# Substitutions in a nanobody against a DUF1844 protein

The target is a DUF1844 domain-containing protein from a Planctomycetota bacterium.

Target sequence: MACILPTLLHRASKGVIMSDASSALPEANFLTFCSGLCTQALMQLGEVPFPDSGQRQENLPFARYTIDILCILREKTQGNLTQEERSYLDAAIEDLQTRMAQKQS

Starting nanobody, numbered sequentially: QVQLQESGGGLVQAGGSLRLSCAASGSSSIFLALTWYRQAPGKQREWVATMLGDGVISYASSVEGRFTLSRDNAKNTVYLQMNSLKPEDTAVYYCNLVRLGGEYWGQGTQVTVSS

Folding the sequences together gives this model.
Amino acid sequence: MACILPTLLHRASKGVIMSDASSALPEANFLTFCSGLCTQALMQLGEVPFPDSGQRQENLPFARYTIDILCILREKTQGNLTQEERSYLDAAIEDLQTRMAQKQS
Amino acid sequence: QVQLQESGGGLVQAGGSLRLSCAASGSSSIFLALTWYRQAPGKQREWVATMLGDGVISYASSVEGRFTLSRDNAKNTVYLQMNSLKPEDTAVYYCNLVRLGGEYWGQGTQVTVSS
């Protein structure tokens, strides 16, 4: 244990680096949360590159699932959103459904 | 209507640095993804780096550790800091923005790295 532990600790010091996220992070709020789901759907529709590969790839069953989650979120938050938040969520769902329909035609 | 303007390209010696800017004009306050691509003559367009609207940043392996994305929300601008430049980084660099209702491309900015 003692002979190897210091070496393993040095190698295990690979923490999360590369994160310039603190200087570039948006505010944590409902709009940012929804935009994250929208981005996930867009990746699954092949409209945005996946971060790990940089490739645009379609997975339409997963895109439909993510859009359905946004619809559920809209239902569960009904009456509890600001006008801006509701308008964003409505526009997001409409845009994603339009893109999905274009992929299936 | 959103318009994208790239700037900051130029001629630089190997080992040098450049900072590219992608400025979005228009009233859009939220983008879902902003991506830099590059295209050398006779080659396919290559992914360089992406900043998602939630702050997640990713880089192609060929540039990781040398290039850094950042944003200035007040100026609605995303920057690509390019350090330790190599001749193989020579290309036209394009920014691409995806938001609700559209996808937009800039016109490109030339980066030339001499040996």

All structures and binding outcomes here were computed rather than measured.

## Gly102 to Ser

With the starting nanobody as the template, changing Gly102 to Ser in CDR3 reduced predicted binding. Both residues only grazed target Arg99, so the contacts did not explain the loss.

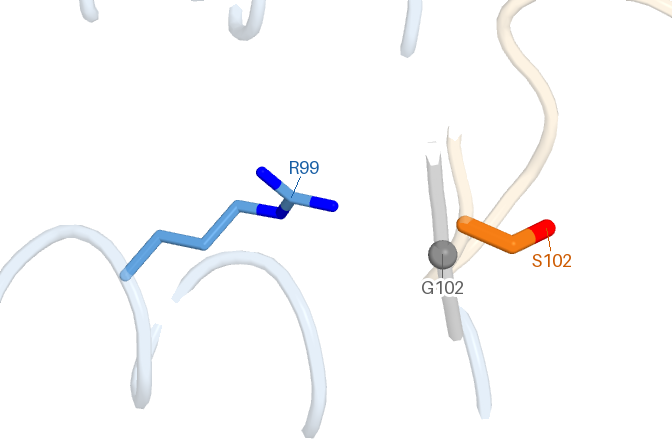
Gly102 to Ser near target Arg99, with the old side chain gray, the new one orange and target residues blue. Throughout, dashed lines are the polar contacts of just the one model drawn; the discussion ignores those that don't recur across predictions.

## Ile57 to Val and Ser58 to Pro

The CDR2 variant combining Ile57 to Val and Ser58 to Pro was predicted to bind more weakly. Proline packed on target Pro51 but lacked serine's hydrogen bond to that residue's backbone, while Val57 made no steady contact. Binder Leu32 also lost packing on target Ser35 and Cys38. Neither substitution could be blamed individually.

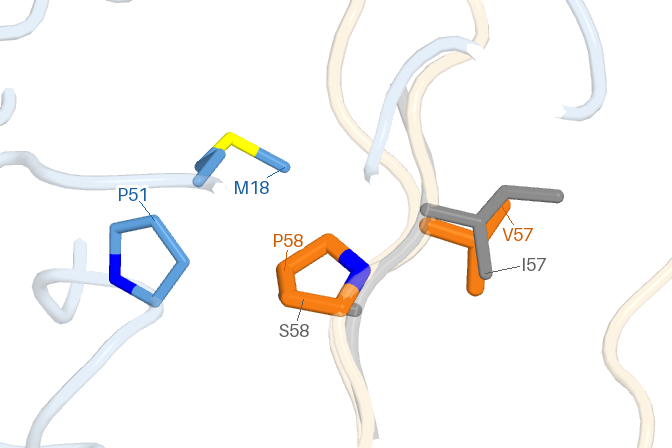
Ile57 to Val and Ser58 to Pro with target Met18 and Pro51, the old binder overlaid on the new pose.

## Ile30 to Arg and Thr50 to Val

Together, Ile30 to Arg in CDR1 and Thr50 to Val in CDR2 improved predicted binding, and this variant became the template. Arg30 made no steady contact. Thr50 had only brushed target Pro49, whereas valine packed on target Pro51. A nonpolar side chain plausibly suited the proline ring, although its effect was not isolated.

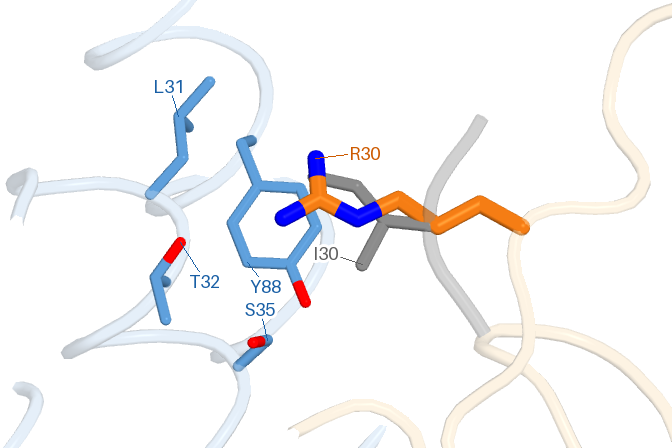
Ile30 to Arg beside target Leu31, Thr32, Ser35 and Tyr88.

## Ser58 to Gly and Leu100 to Asn

Predicted binding was essentially unchanged by Ser58 to Gly with Leu100 to Asn, and the template was kept. Gly58 gave up the hydrogen bond to target Pro51. In CDR3, Leu100 had packed on target Tyr88, Ala92 and Asp95; asparagine kept the Ala92 contact and hydrogen-bonded to Tyr88. The pose shifted, and gains may have offset losses.

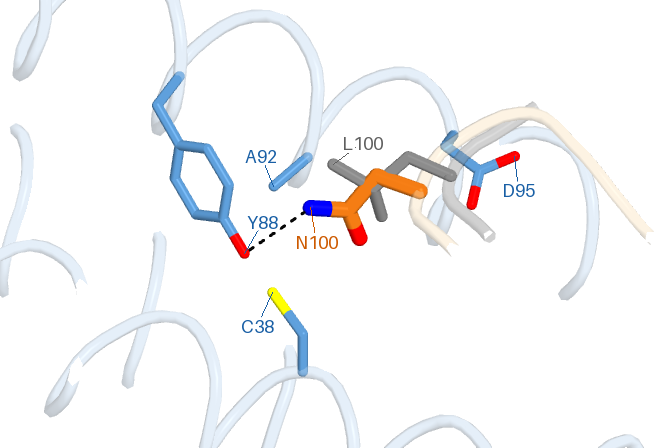
Leu100 to Asn among target Cys38, Tyr88, Ala92 and Asp95.

## Val98 to Arg

Changing Val98 to Arg in CDR3 weakened predicted binding. Valine had packed on target Val48. Arginine also reached target Leu42 and formed a salt bridge with Asp95, but lay near the like charge of target Arg99. Binder Asn96 and Gly101 lost their hydrogen bonds to target Arg56 and Asp95, respectively, suggesting that the long side chain disturbed its neighbors.

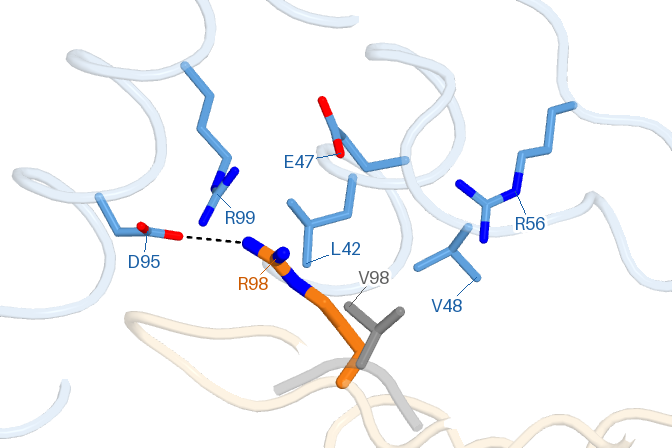
Val98 to Arg with target Leu42, Glu47, Val48, Arg56, Asp95 and Arg99.

## Arg30 to Gly and Asp54 to Gly

Pairing Arg30 to Gly with Asp54 to Gly in CDR2 left predicted binding about the same, and neither was retained. The pose shifted, but little contact was at stake: position 30 had no steady partner, and Asp54 had merely skimmed target Thr7 and Pro26.

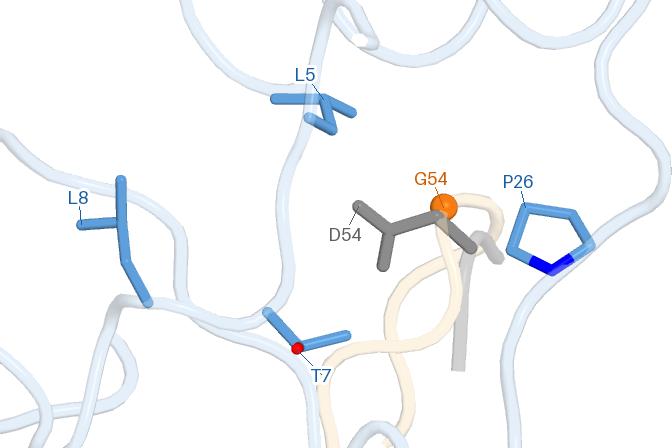
Asp54 to Gly near target Leu5, Thr7, Leu8 and Pro26.

## Ser58 to Val

The Ser58 to Val variant was predicted to bind much more weakly. Valine packed on target Pro51 without serine's hydrogen bond, and framework Trp47 lost contact with target Ser53. Glycine, in its paired variant, had dropped the same bond without net harm, so valine's branched bulk was the likelier problem.

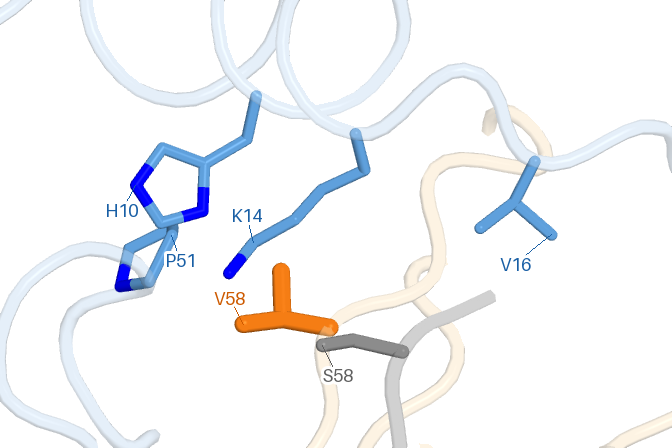
Ser58 to Val with target His10, Lys14, Val16 and Pro51.

## Thr35 to Ile

Predicted binding fell sharply when binder Thr35 was changed to Ile. Isoleucine packed on target Pro49, which threonine had only grazed, yet binder Trp47 again lost target Ser53. The extra bulk may have kept this target loop from settling against the framework.

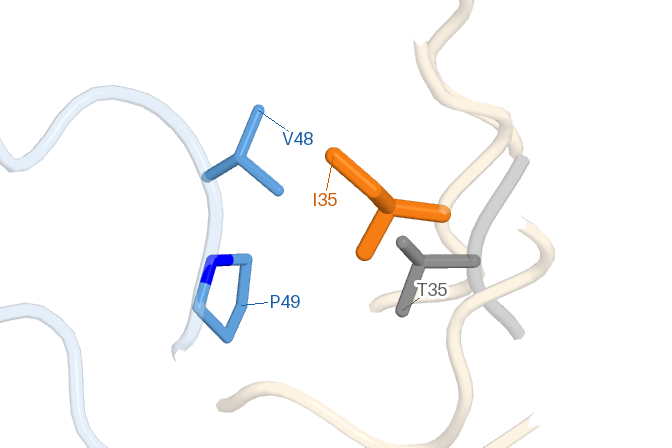
Thr35 to Ile beside target Val48 and Pro49.

## Leu52 to Tyr

With Leu52 to Tyr in CDR2, the nanobody was predicted to bind more tightly, and the substitution entered the template. Leucine had packed on target Thr39. Tyrosine added target Arg11, Met43 and Pro51 and hydrogen-bonded to the Pro49 backbone, while binder Asp54 gained a salt bridge with Arg11. A broad ring with a polar tip apparently suited this site between helix and loop.

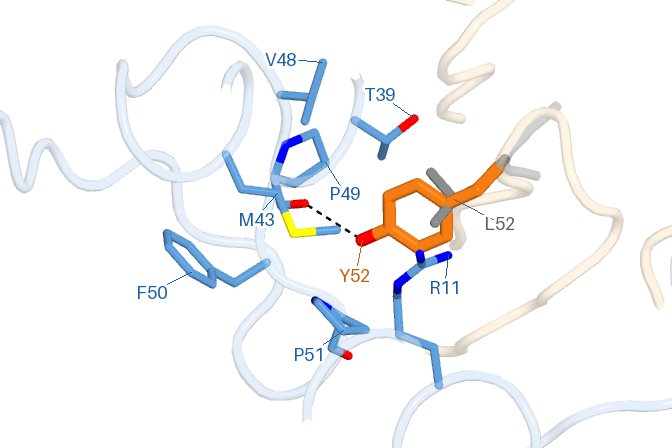
Leu52 to Tyr among target Arg11, Thr39, Met43, Val48, Pro49, Phe50 and Pro51.

## Gly55 to Pro and Gly101 to His

Gly55 to Pro in CDR2, combined with Gly101 to His in CDR3, reduced predicted binding. Histidine kept the backbone hydrogen bond to target Asp95 and added bonds to Glu94 and Asp95, while position 55 remained peripheral. These contacts did not account for the decline; replacing either flexible glycine may have strained a loop.

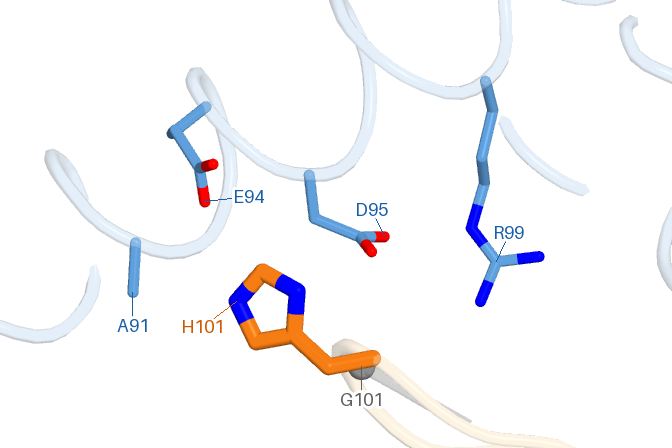
Gly101 to His with target Ala91, Glu94, Asp95 and Arg99.

## Asp54 to Ile and Ser58 to Gly

Predicted binding improved with Asp54 to Ile and Ser58 to Gly, and both were carried forward. Position 54 exchanged its salt bridge with target Arg11 for packing on the helix at Ser35 and Gly36, whose small side chains leave room for a nonpolar partner. Gly58 lost the hydrogen bond to target Pro51, but binder Trp47 and Val50 now packed on that proline, and Trp47 also reached target Asp52. Either substitution, or both, could have been responsible.

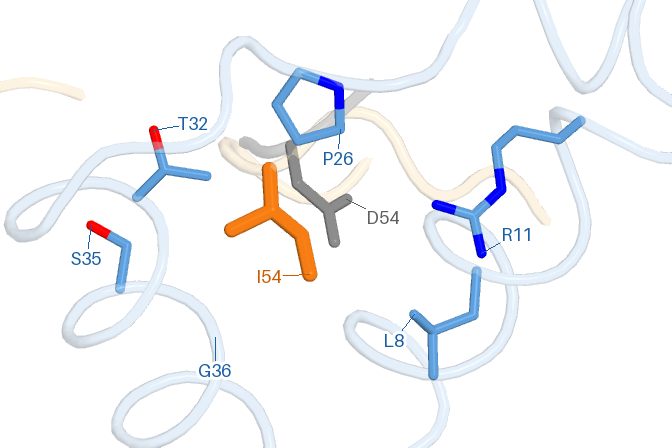
Asp54 to Ile with target Leu8, Arg11, Pro26, Thr32, Ser35 and Gly36.

## Arg99 to Ala

Changing binder Arg99 to Ala made little difference to predicted binding, so the template stood. This CDR3 residue hydrogen-bonded to target Arg99 through its backbone, which alanine did equally.

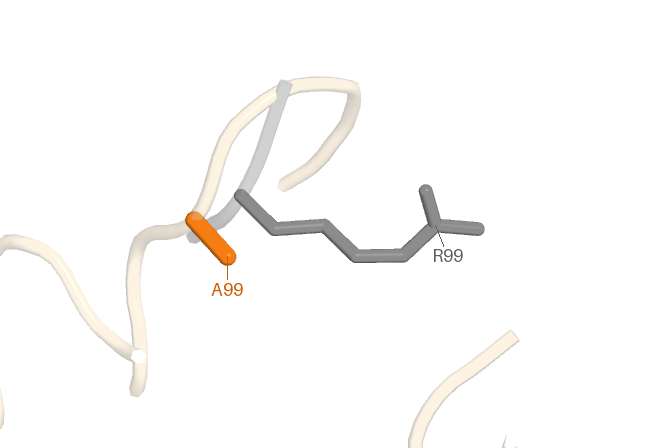
Arg99 to Ala, with no target residue close enough to be drawn.

## Val98 to Tyr and Arg99 to Leu

The variant carrying Val98 to Tyr and Arg99 to Leu was predicted to bind far more weakly. Tyrosine reached beyond target Val48 to Leu42 and Arg99 and hydrogen-bonded to Glu47. However, the pose shifted, binder Leu99 and Asn96 lost their hydrogen bonds, and Leu100 left target Asp95. As with arginine, bulk at position 98 was the probable cause, though not isolated here.

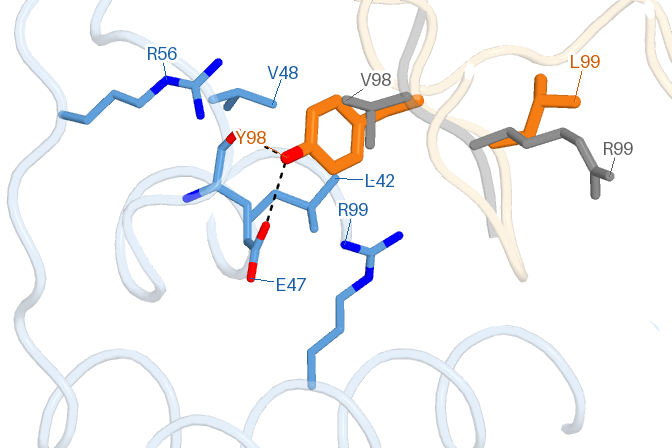
Val98 to Tyr and Arg99 to Leu with target Leu42, Glu47, Val48, Arg56 and Arg99.

## Leu100 to Gln

Leu100 to Gln lowered predicted binding. Glutamine kept leucine's packing on target Ala91 and Asp95 but lost Tyr88 and Ala92. Unlike asparagine earlier, it formed no hydrogen bond to Tyr88, which suggested that engaging this part of the helix mattered.

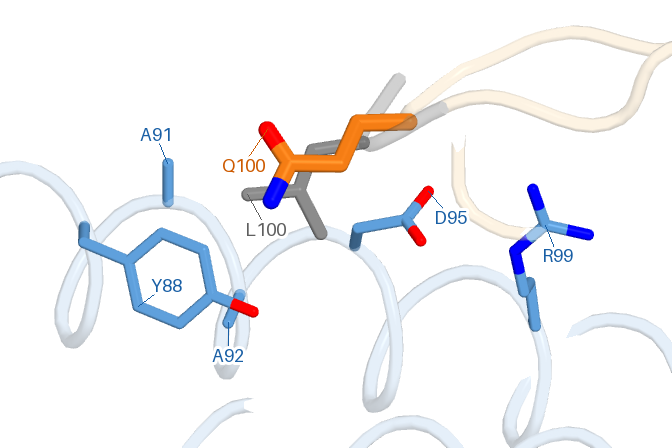
Leu100 to Gln against target Tyr88, Ala91, Ala92, Asp95 and Arg99.

## Tyr52 to Val and Arg99 to Leu

Tyr52 to Val with Arg99 to Leu gave weaker predicted binding. Valine still touched target Thr39 and Pro51 but lost Met43 and the hydrogen bond to Pro49. The pose shifted, and binder Trp47 left target Pro51 and Asp52. Since Leu99 kept its backbone bond, the missing tyrosine was the more plausible cause.

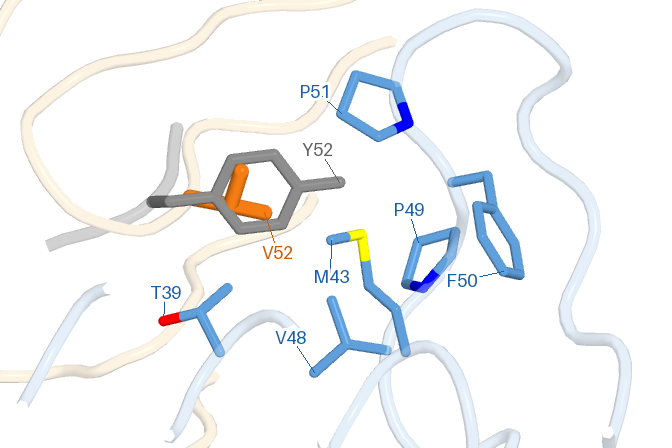
Tyr52 to Val among target Thr39, Met43, Val48, Pro49, Phe50 and Pro51.

## Arg99 to Lys

Predicted binding held steady with Arg99 to Lys, and the template was kept. Lysine, like alanine, preserved the backbone hydrogen bond to target Arg99.

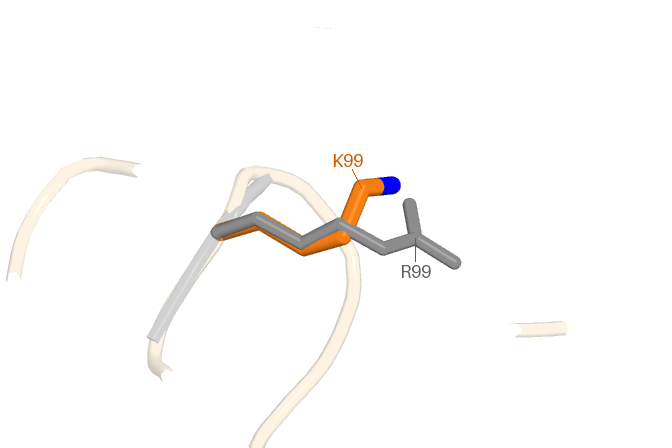
Arg99 to Lys, with no target residue near enough to be shown.

## The final design

The best design combined Ile30 to Arg, Thr50 to Val, Leu52 to Tyr, Asp54 to Ile and Ser58 to Gly. It was predicted to bind much more tightly than the starting nanobody, with a confidently modelled interface.

Final sequence: QVQLQESGGGLVQAGGSLRLSCAASGSSSRFLALTWYRQAPGKQREWVAVMYGIGVIGYASSVEGRFTLSRDNAKNTVYLQMNSLKPEDTAVYYCNLVRLGGEYWGQGTQVTVSS

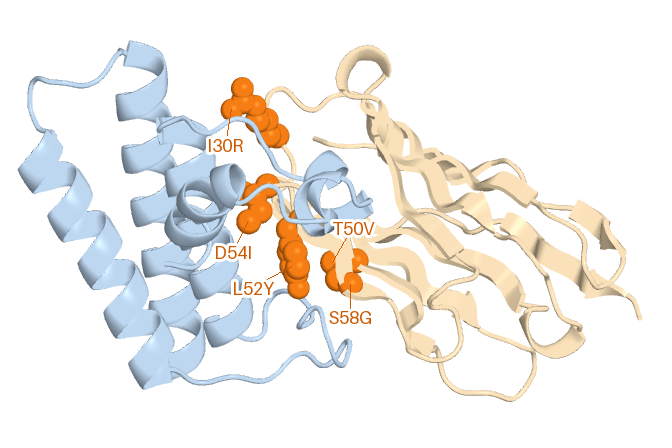
The final complex, with the target pale blue, the binder pale orange and side chains that differ from the start as orange spheres.

## What the target wants from a binder

The predictions favor close, largely nonpolar packing around the target loop from Val48 to Gly54, supplied by binder Ala33, Thr35, Trp47, Val50 and Val98. Tyrosine is preferred at binder position 52, joining that loop to target Thr39 and Met43. Binder Leu32 and Ile54 cover the same helix, although Ile54 was tested only alongside Gly58.

In CDR3, the predictions favor leucine at position 100 against target Tyr88, Ala91 and Ala92, with glycines at 101 and 102. Polar support comes from binder Asn96 and Glu103 pairing with target Arg56, and from the backbone at 99 and 101. The side chains at binder positions 30 and 99 appear to matter little.

The main thing to avoid is added bulk at binder positions 35, 58 and 98, where larger side chains accompanied weaker predicted binding even when they made new contacts.